A minibinder against a cotton O-methyltransferase domain

The binder covered a largely helical surface of an O-methyltransferase domain-containing protein from Gossypium. The site ran from the target's N-terminal segment, along a helix bearing both polar and aliphatic side chains, to neighbouring strands and loops with aromatic, methionine and valine residues.

Target sequence: MPAYHYKSLNPENAKRHDTAMTNLSKIIMKKILERYNGFQGVTTLVDVGGGYGVTLNMVISKYPSIKGINYELPHVVQQAPSFPDIEHVGGDMFSTVPKADTIMMKEVLHNWDDEHCLKLLKNCYEALEEKGKVIVISYMMIEEAEGSNAAKFIYQMDLYMATKFVAKQRTEKQFKSMAMDAGFSSFQLKCLVFNVVAVMELHK

Starting binder, 70 residues in three helices: DIWETYREVIKEAKTMSKEGQKALIEFLLKTMEYYFKKYDDGEELSDEEIEILILMKLIVNRLIPIVDNQ

Predicted complex (target, then binder):
């Protein structure tokens, strides 16, 4: 989403799109915060690819002792609203990630191929304090579909090629494999909301 | 399985004209707007309704670049 100009959307539909994405993001994050407690005890939290900082602000509203860093492209942070206890920092997540005890990313990895995801996760590994963690919030595909006759059929048809041009939907096994390749000592699926949004922890 | 539905809808949408794809995008956006209006008016959305809204988001966000690149 972040690289697209919406040529196909008139102004009315562009507004509908923006409103829908915002509302849905807030509903999903509210459910996550109800079921996931892994922000408890966090001191410094970096949100990689955090947009205008809305998600990070929701976390800090529930855990007000957290000091937040919203990490995004320079032109995005220039337009970001001011939030208490959030510093907006401009940079390139494929170059470096700011140091923190905890790093979060929501809806980031599915925009990137495996090579970019691995590079980002390695940068996060290097930026984390000892015994730090990364919290990944992403859409997750079920393993049963990959191992079923339906999954084999998809791979043998041009549908596999078509889905490969989509934002990359990944299974738990695929996320775990990337985490281990990046050097993390453990991977845990912590919860799944609305059957499709996974909260995962990668521990240094 | 929402991923099976997602794949089927995208496959079918790719066979549509550009005008048809735009109409589908508009339909989905208006449908999402309707549900969020109900939510803003104090109605609860079930977990199943939110799952469907996530499916609509995934479809819309996949179709927009397809239409824009034609």

All structures and outcomes were computed, not measured. Each variant was compared with its parent, the best design up to that point.

1. W3E+E51A+I54Q was expected to weaken binding greatly. In the parent, Trp3 lay against target Tyr139, Met140, Met141, Gln169 and Val196, while Glu51 hydrogen-bonded to target Asn195. Ile54 sat among target Leu24, Ile28, Tyr139, Phe194 and Val196. The variant could not be placed reliably. Polar groups probably suited these greasy patches poorly, though no single mutation could be blamed.

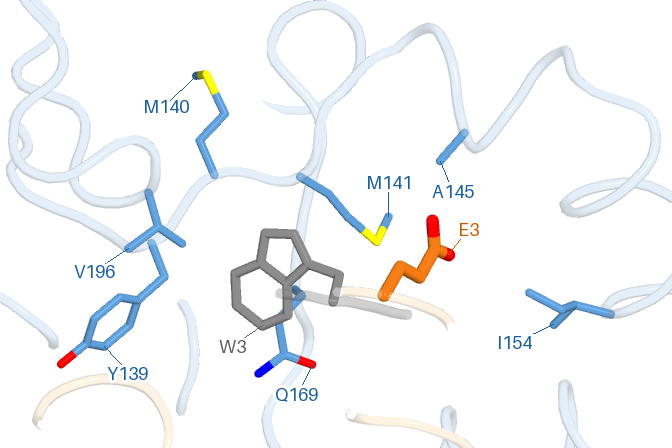
W3E laid onto the parent's pose near target Tyr139, Met140 and Met141, with the old side chain gray, the new one orange and target residues blue. Each close-up shows one of several predicted models, with close polar atoms joined by dashes; some don't hold up in repeat predictions, and the text doesn't count them.

2. According to the prediction, the I54K+P65L variant bound far worse than the parent. Both positions lay in helix 3, where Pro65 had made no lasting contact. No dependable binding mode emerged, plausibly because burying a lysine in the hydrophobic site of Ile54 would strip its charge of water.

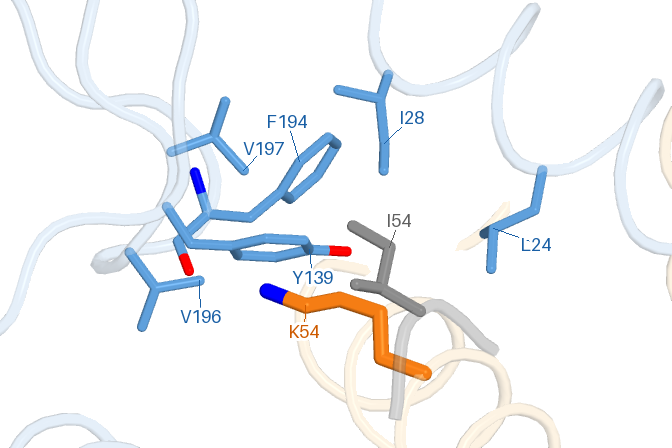
I54K among target Leu24, Ile28, Tyr139 and Phe194.

3. Introduced into the binder, D1E+Y6E+I50E severely compromised the computed affinity. Asp1 and Tyr6 had scarcely engaged the target, whereas Ile50 had rested on target Ile27 and Phe194. The variant's placement was uncertain, but a carboxylate facing that nonpolar pair was a likely liability.

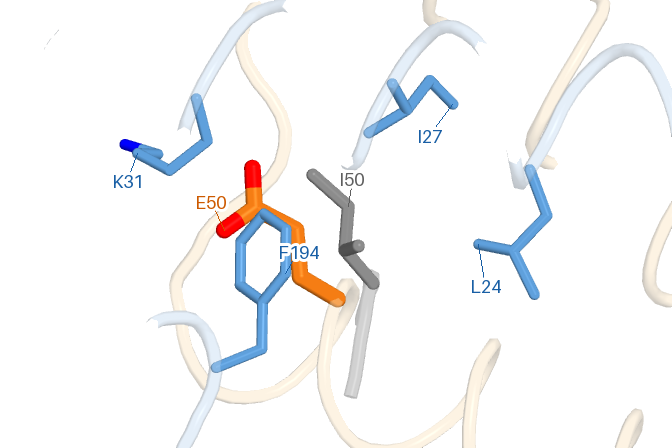
I50E beside target Ile27, Lys31 and Phe194.

4. Per the model, D1S+W3F+D41E+R62T probably enhanced recognition, and the variant became the parent. In helix 1, Phe3 kept the tryptophan's packing partners while giving up its hydrogen bond to the backbone of target Met140, so that bond appeared dispensable. Thr62 met target Val166 as arginine had, and Ser1 and Glu41 made no stable contact. Binder Tyr6 and Arg7 newly reached target Gln169 and Met157, respectively. The gain could not be assigned to one mutation.

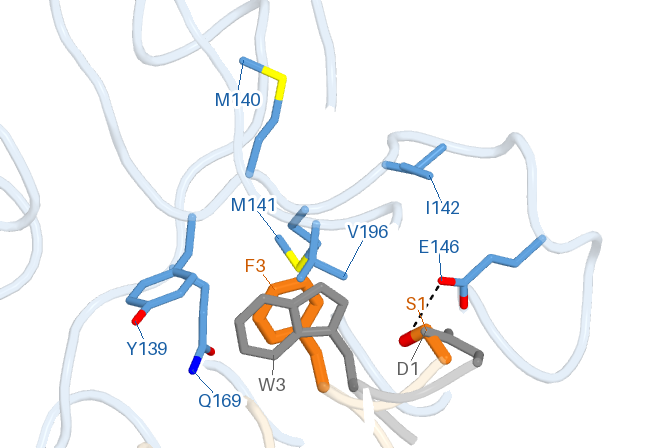
W3F and D1S with target Tyr139, Met140, Met141 and Ile142.

5. Under S1N+L29Q+D47M, modelled binding was much worse. Leu29, in helix 2, had fitted against target Asn13, Arg16 and His17, which glutamine only grazed, and nearby Glu26 lost its hydrogen bond to target Asn13. Met47 still contacted target Phe194 and Asn1 merely brushed target Glu144, leaving looser packing at position 29 as the likeliest cause.

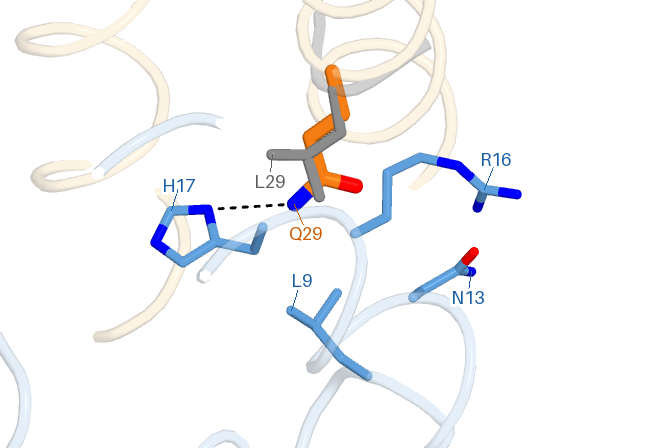
L29Q facing target Asn13, Arg16 and His17.

6. K14R+F36I on the binder left predicted binding about level, and the parent was retained. Arg14 exchanged contacts with target Tyr160 and Thr163 for Met161. The smaller Ile36 kept target Ala20 and Asn23 but no longer reached Leu24 or Ile27. New packing elsewhere, including binder Ile64 on target Tyr4, may have compensated.

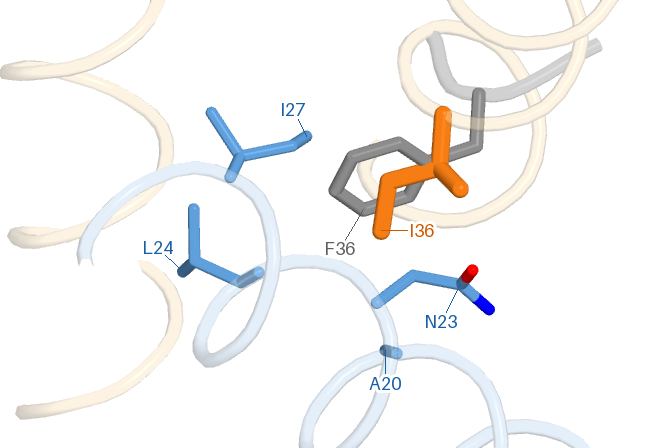
F36I beside target Ala20, Asn23, Leu24 and Ile27.

7. L29D+D47Y+K57A was expected to weaken binding sharply. Lys57 had laid its aliphatic stem across target Met21 and Leu24, forming a salt bridge with Glu107 and a hydrogen bond with Tyr139. Alanine preserved only the Met21 contact. Asp29 and Tyr47 gained hydrogen bonds to target His17 and Arg35, respectively, apparently too little to replace the lysine's interactions and the leucine's nonpolar fit.

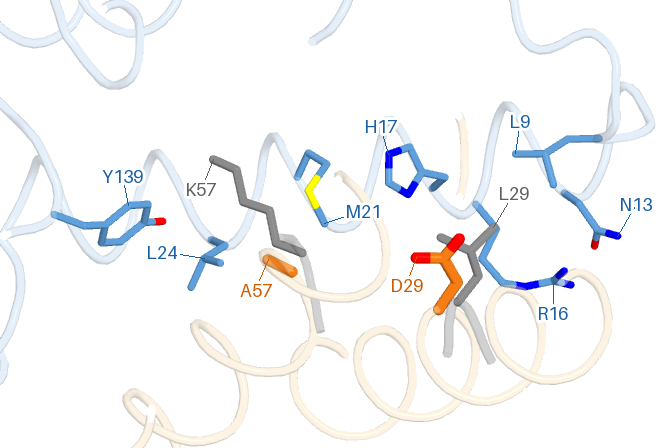
L29D and K57A with target Arg16, His17, Met21 and Tyr139.

8. The E26S+P65V variant was predicted to bind better than the parent and replaced it. Ser26 maintained the hydrogen bond to target Asn13, and Val65 lay against target Phe165 as proline had in the parent. These contacts hardly explained the gain. Removing proline may have relaxed helix 3, and a close approach of like charges between binder Lys30 and target Arg16 disappeared in this model.

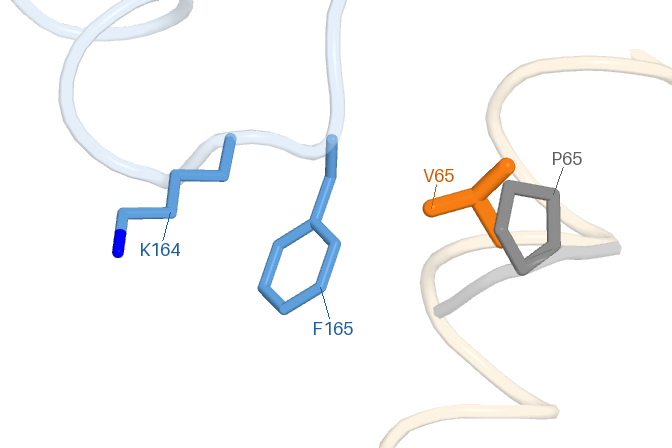
P65V next to target Lys164 and Phe165.

9. Introducing I50V+E51Q roughly conserved the computed affinity, so the parent stayed. Valine still reached target Ile27 and Phe194, suggesting that a shorter branched side chain sufficed. Gln51 traded the hydrogen bond to target Asn195 for one to the backbone of Phe194, seemingly an even exchange.

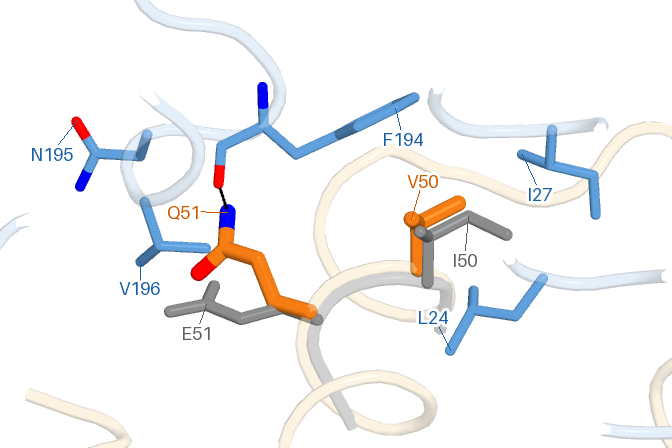
I50V and E51Q near target Ile27, Phe194 and Asn195.

10. Per the model, K30D+E33Y probably impaired recognition severely. The salt bridge to target Arg16 passed from binder Glu33 to Asp30, and Tyr33 spread over target Arg16, Thr19 and Ala20. Meanwhile, binder Ser26 and Leu29 lost target Asn13, and binder Met32 lost target Ala20. Attractive local contacts thus seemed to come at the expense of the seating of helix 2.

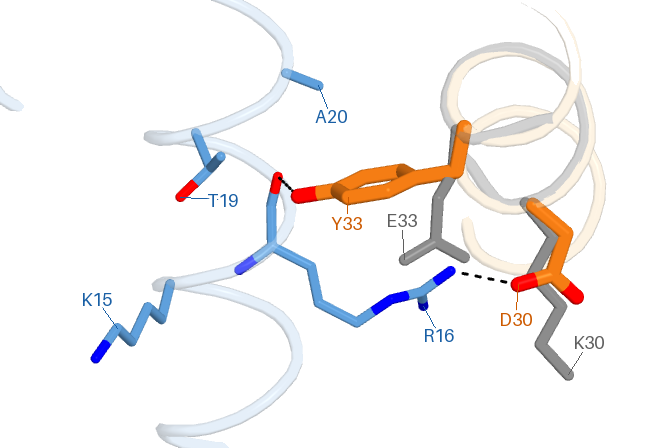
E33Y and K30D near target Arg16, Thr19 and Ala20, with the parent laid onto the new pose.

11. Under F3T+K30M+Y39F+I66V, predicted binding was worse. Thr3 left the patch around target Tyr139 and Met141 to hydrogen-bond with Asn149, and the binder shifted. Phe39 lost the tyrosine's contact with target Ile27, Met30 stayed on target Arg16, and Val66 reached target Tyr160. Loss of the aromatic ring at position 3 was a plausible cause, although it was not tested alone.

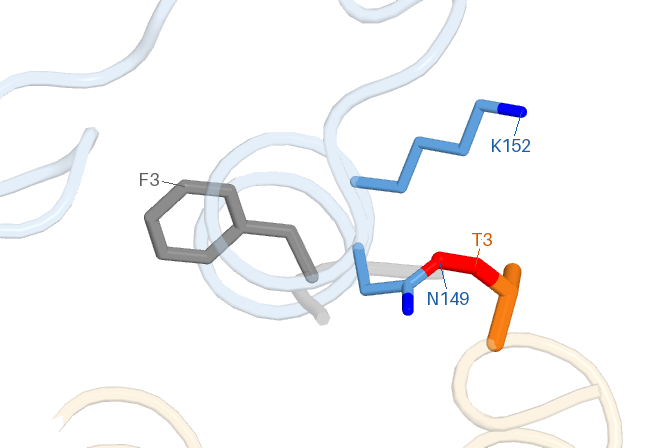
F3T near target Asn149 and Lys152, with the parent laid onto the new pose.

12. L29H+L45T+L58R on the binder sent modelled binding far below the parent's. His29 hydrogen-bonded to target His17 but lost Asn13. Arg58 brought a charge against target Tyr139, where leucine had packed, and loop residue 45 gave up a marginal contact with target Ile27. The binder moved, and its Ser26 and Met32 lost contacts, again suggesting that a polar residue at position 29 unsettled helix 2.

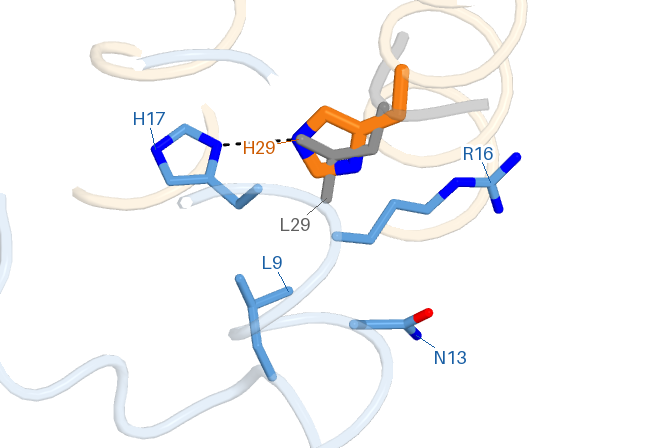
L29H among target Leu9, Asn13, Arg16 and His17.

13. F3W+T62Q was expected to weaken binding. Tryptophan recovered its hydrogen bond to the backbone of target Met140, whereas Gln62 only skimmed target Val166, on which threonine had rested. Either phenylalanine fitted better or the compact threonine mattered, and the paired mutations could not distinguish these explanations.

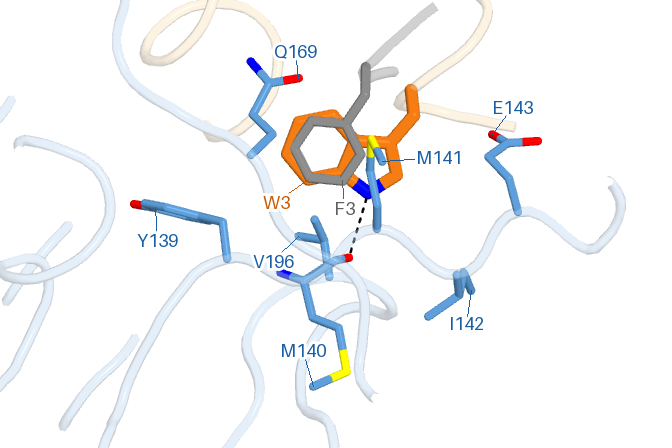
F3W against target Tyr139, Met140, Met141 and Gln169.

14. According to the prediction, the L45M+K57R+L58F variant bound about as well as the parent, which was kept. Arg57 retained its packing but lost the polar bonds to target Glu107 and Tyr139, while Met45 remained peripheral. The binder shifted, drawing its Phe3 off target Tyr139, Met140 and Met141. The added reach of Phe58 to target Met157, and a salt bridge from binder Asp47 to target Lys31, may have offset these losses.

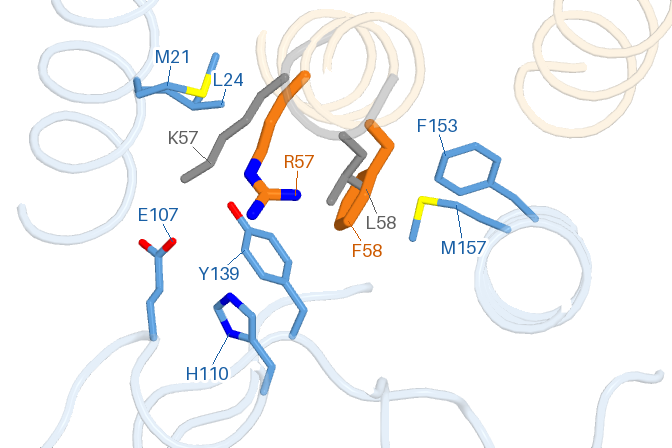
K57R and L58F with target Met21, Glu107, Tyr139 and Met157.

15. Introduced together, I2V+K14L+I50V improved the computed affinity and were carried forward. Val2 kept target Val196, and Val50 kept target Ile27 and Phe194. Leu14 settled against target Met157, whereas lysine had only grazed target Tyr160 in the parent. Binder Arg7 gained a salt bridge to target Glu144 and a hydrogen bond to Gln169, although binder Glu4 also approached that glutamate. Since I50V had earlier appeared in a neutral variant, a better fit of helix 1 seemed the likelier explanation.

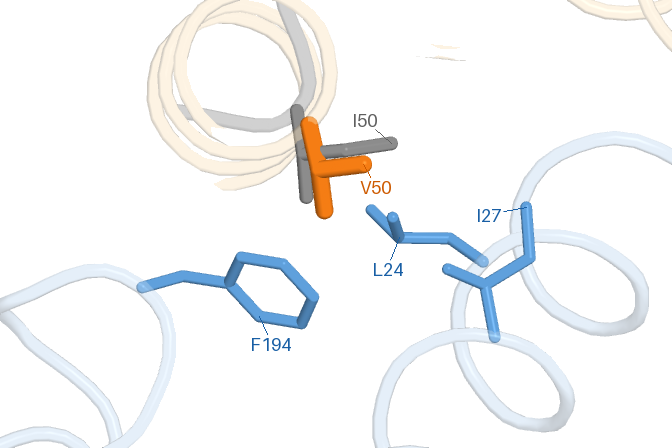
I50V beside target Leu24, Ile27 and Phe194.

The best design combined D1S+I2V+W3F+K14L+E26S+D41E+I50V+R62T+P65V. It was predicted to bind far better than the starting binder, with a confidently modelled interface.

Final sequence: SVFETYREVIKEALTMSKEGQKALISFLLKTMEYYFKKYDEGEELSDEEVEILILMKLIVNTLIVIVDNQ

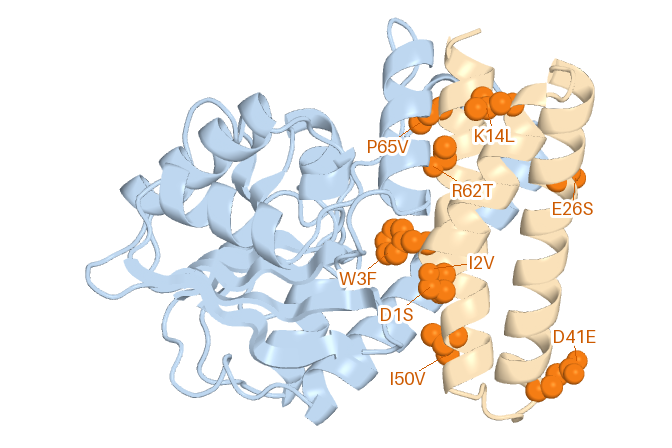
The final complex, with the target pale blue, the binder pale orange and side chains that differ from the start as orange spheres.

The predictions favored a hydrophobic centre on the binder: an aromatic ring at position 3 against target Tyr139, Met140 and Met141, isoleucine at 54, and valine or isoleucine at 50. Phe3 with Thr62 was preferred to Trp3 with Gln62. Leu14 and Val65, facing target Met157 and Phe165, accompanied further gains. Along helix 2, the favored arrangement had Ser26 bonded to target Asn13, Leu29 packed beside it, and Glu33 paired with target Arg16. Position 57 appeared to suit a long basic side chain, although its salt bridge was not indispensable.

The predictions disfavored variants with polar or charged replacements at binder positions 3, 29, 50 or 54, alanine at 57, or Asp30 with Tyr33. Because mutations always came in groups, these preferences remained inferences, but new hydrogen bonds repeatedly failed to make up for lost packing.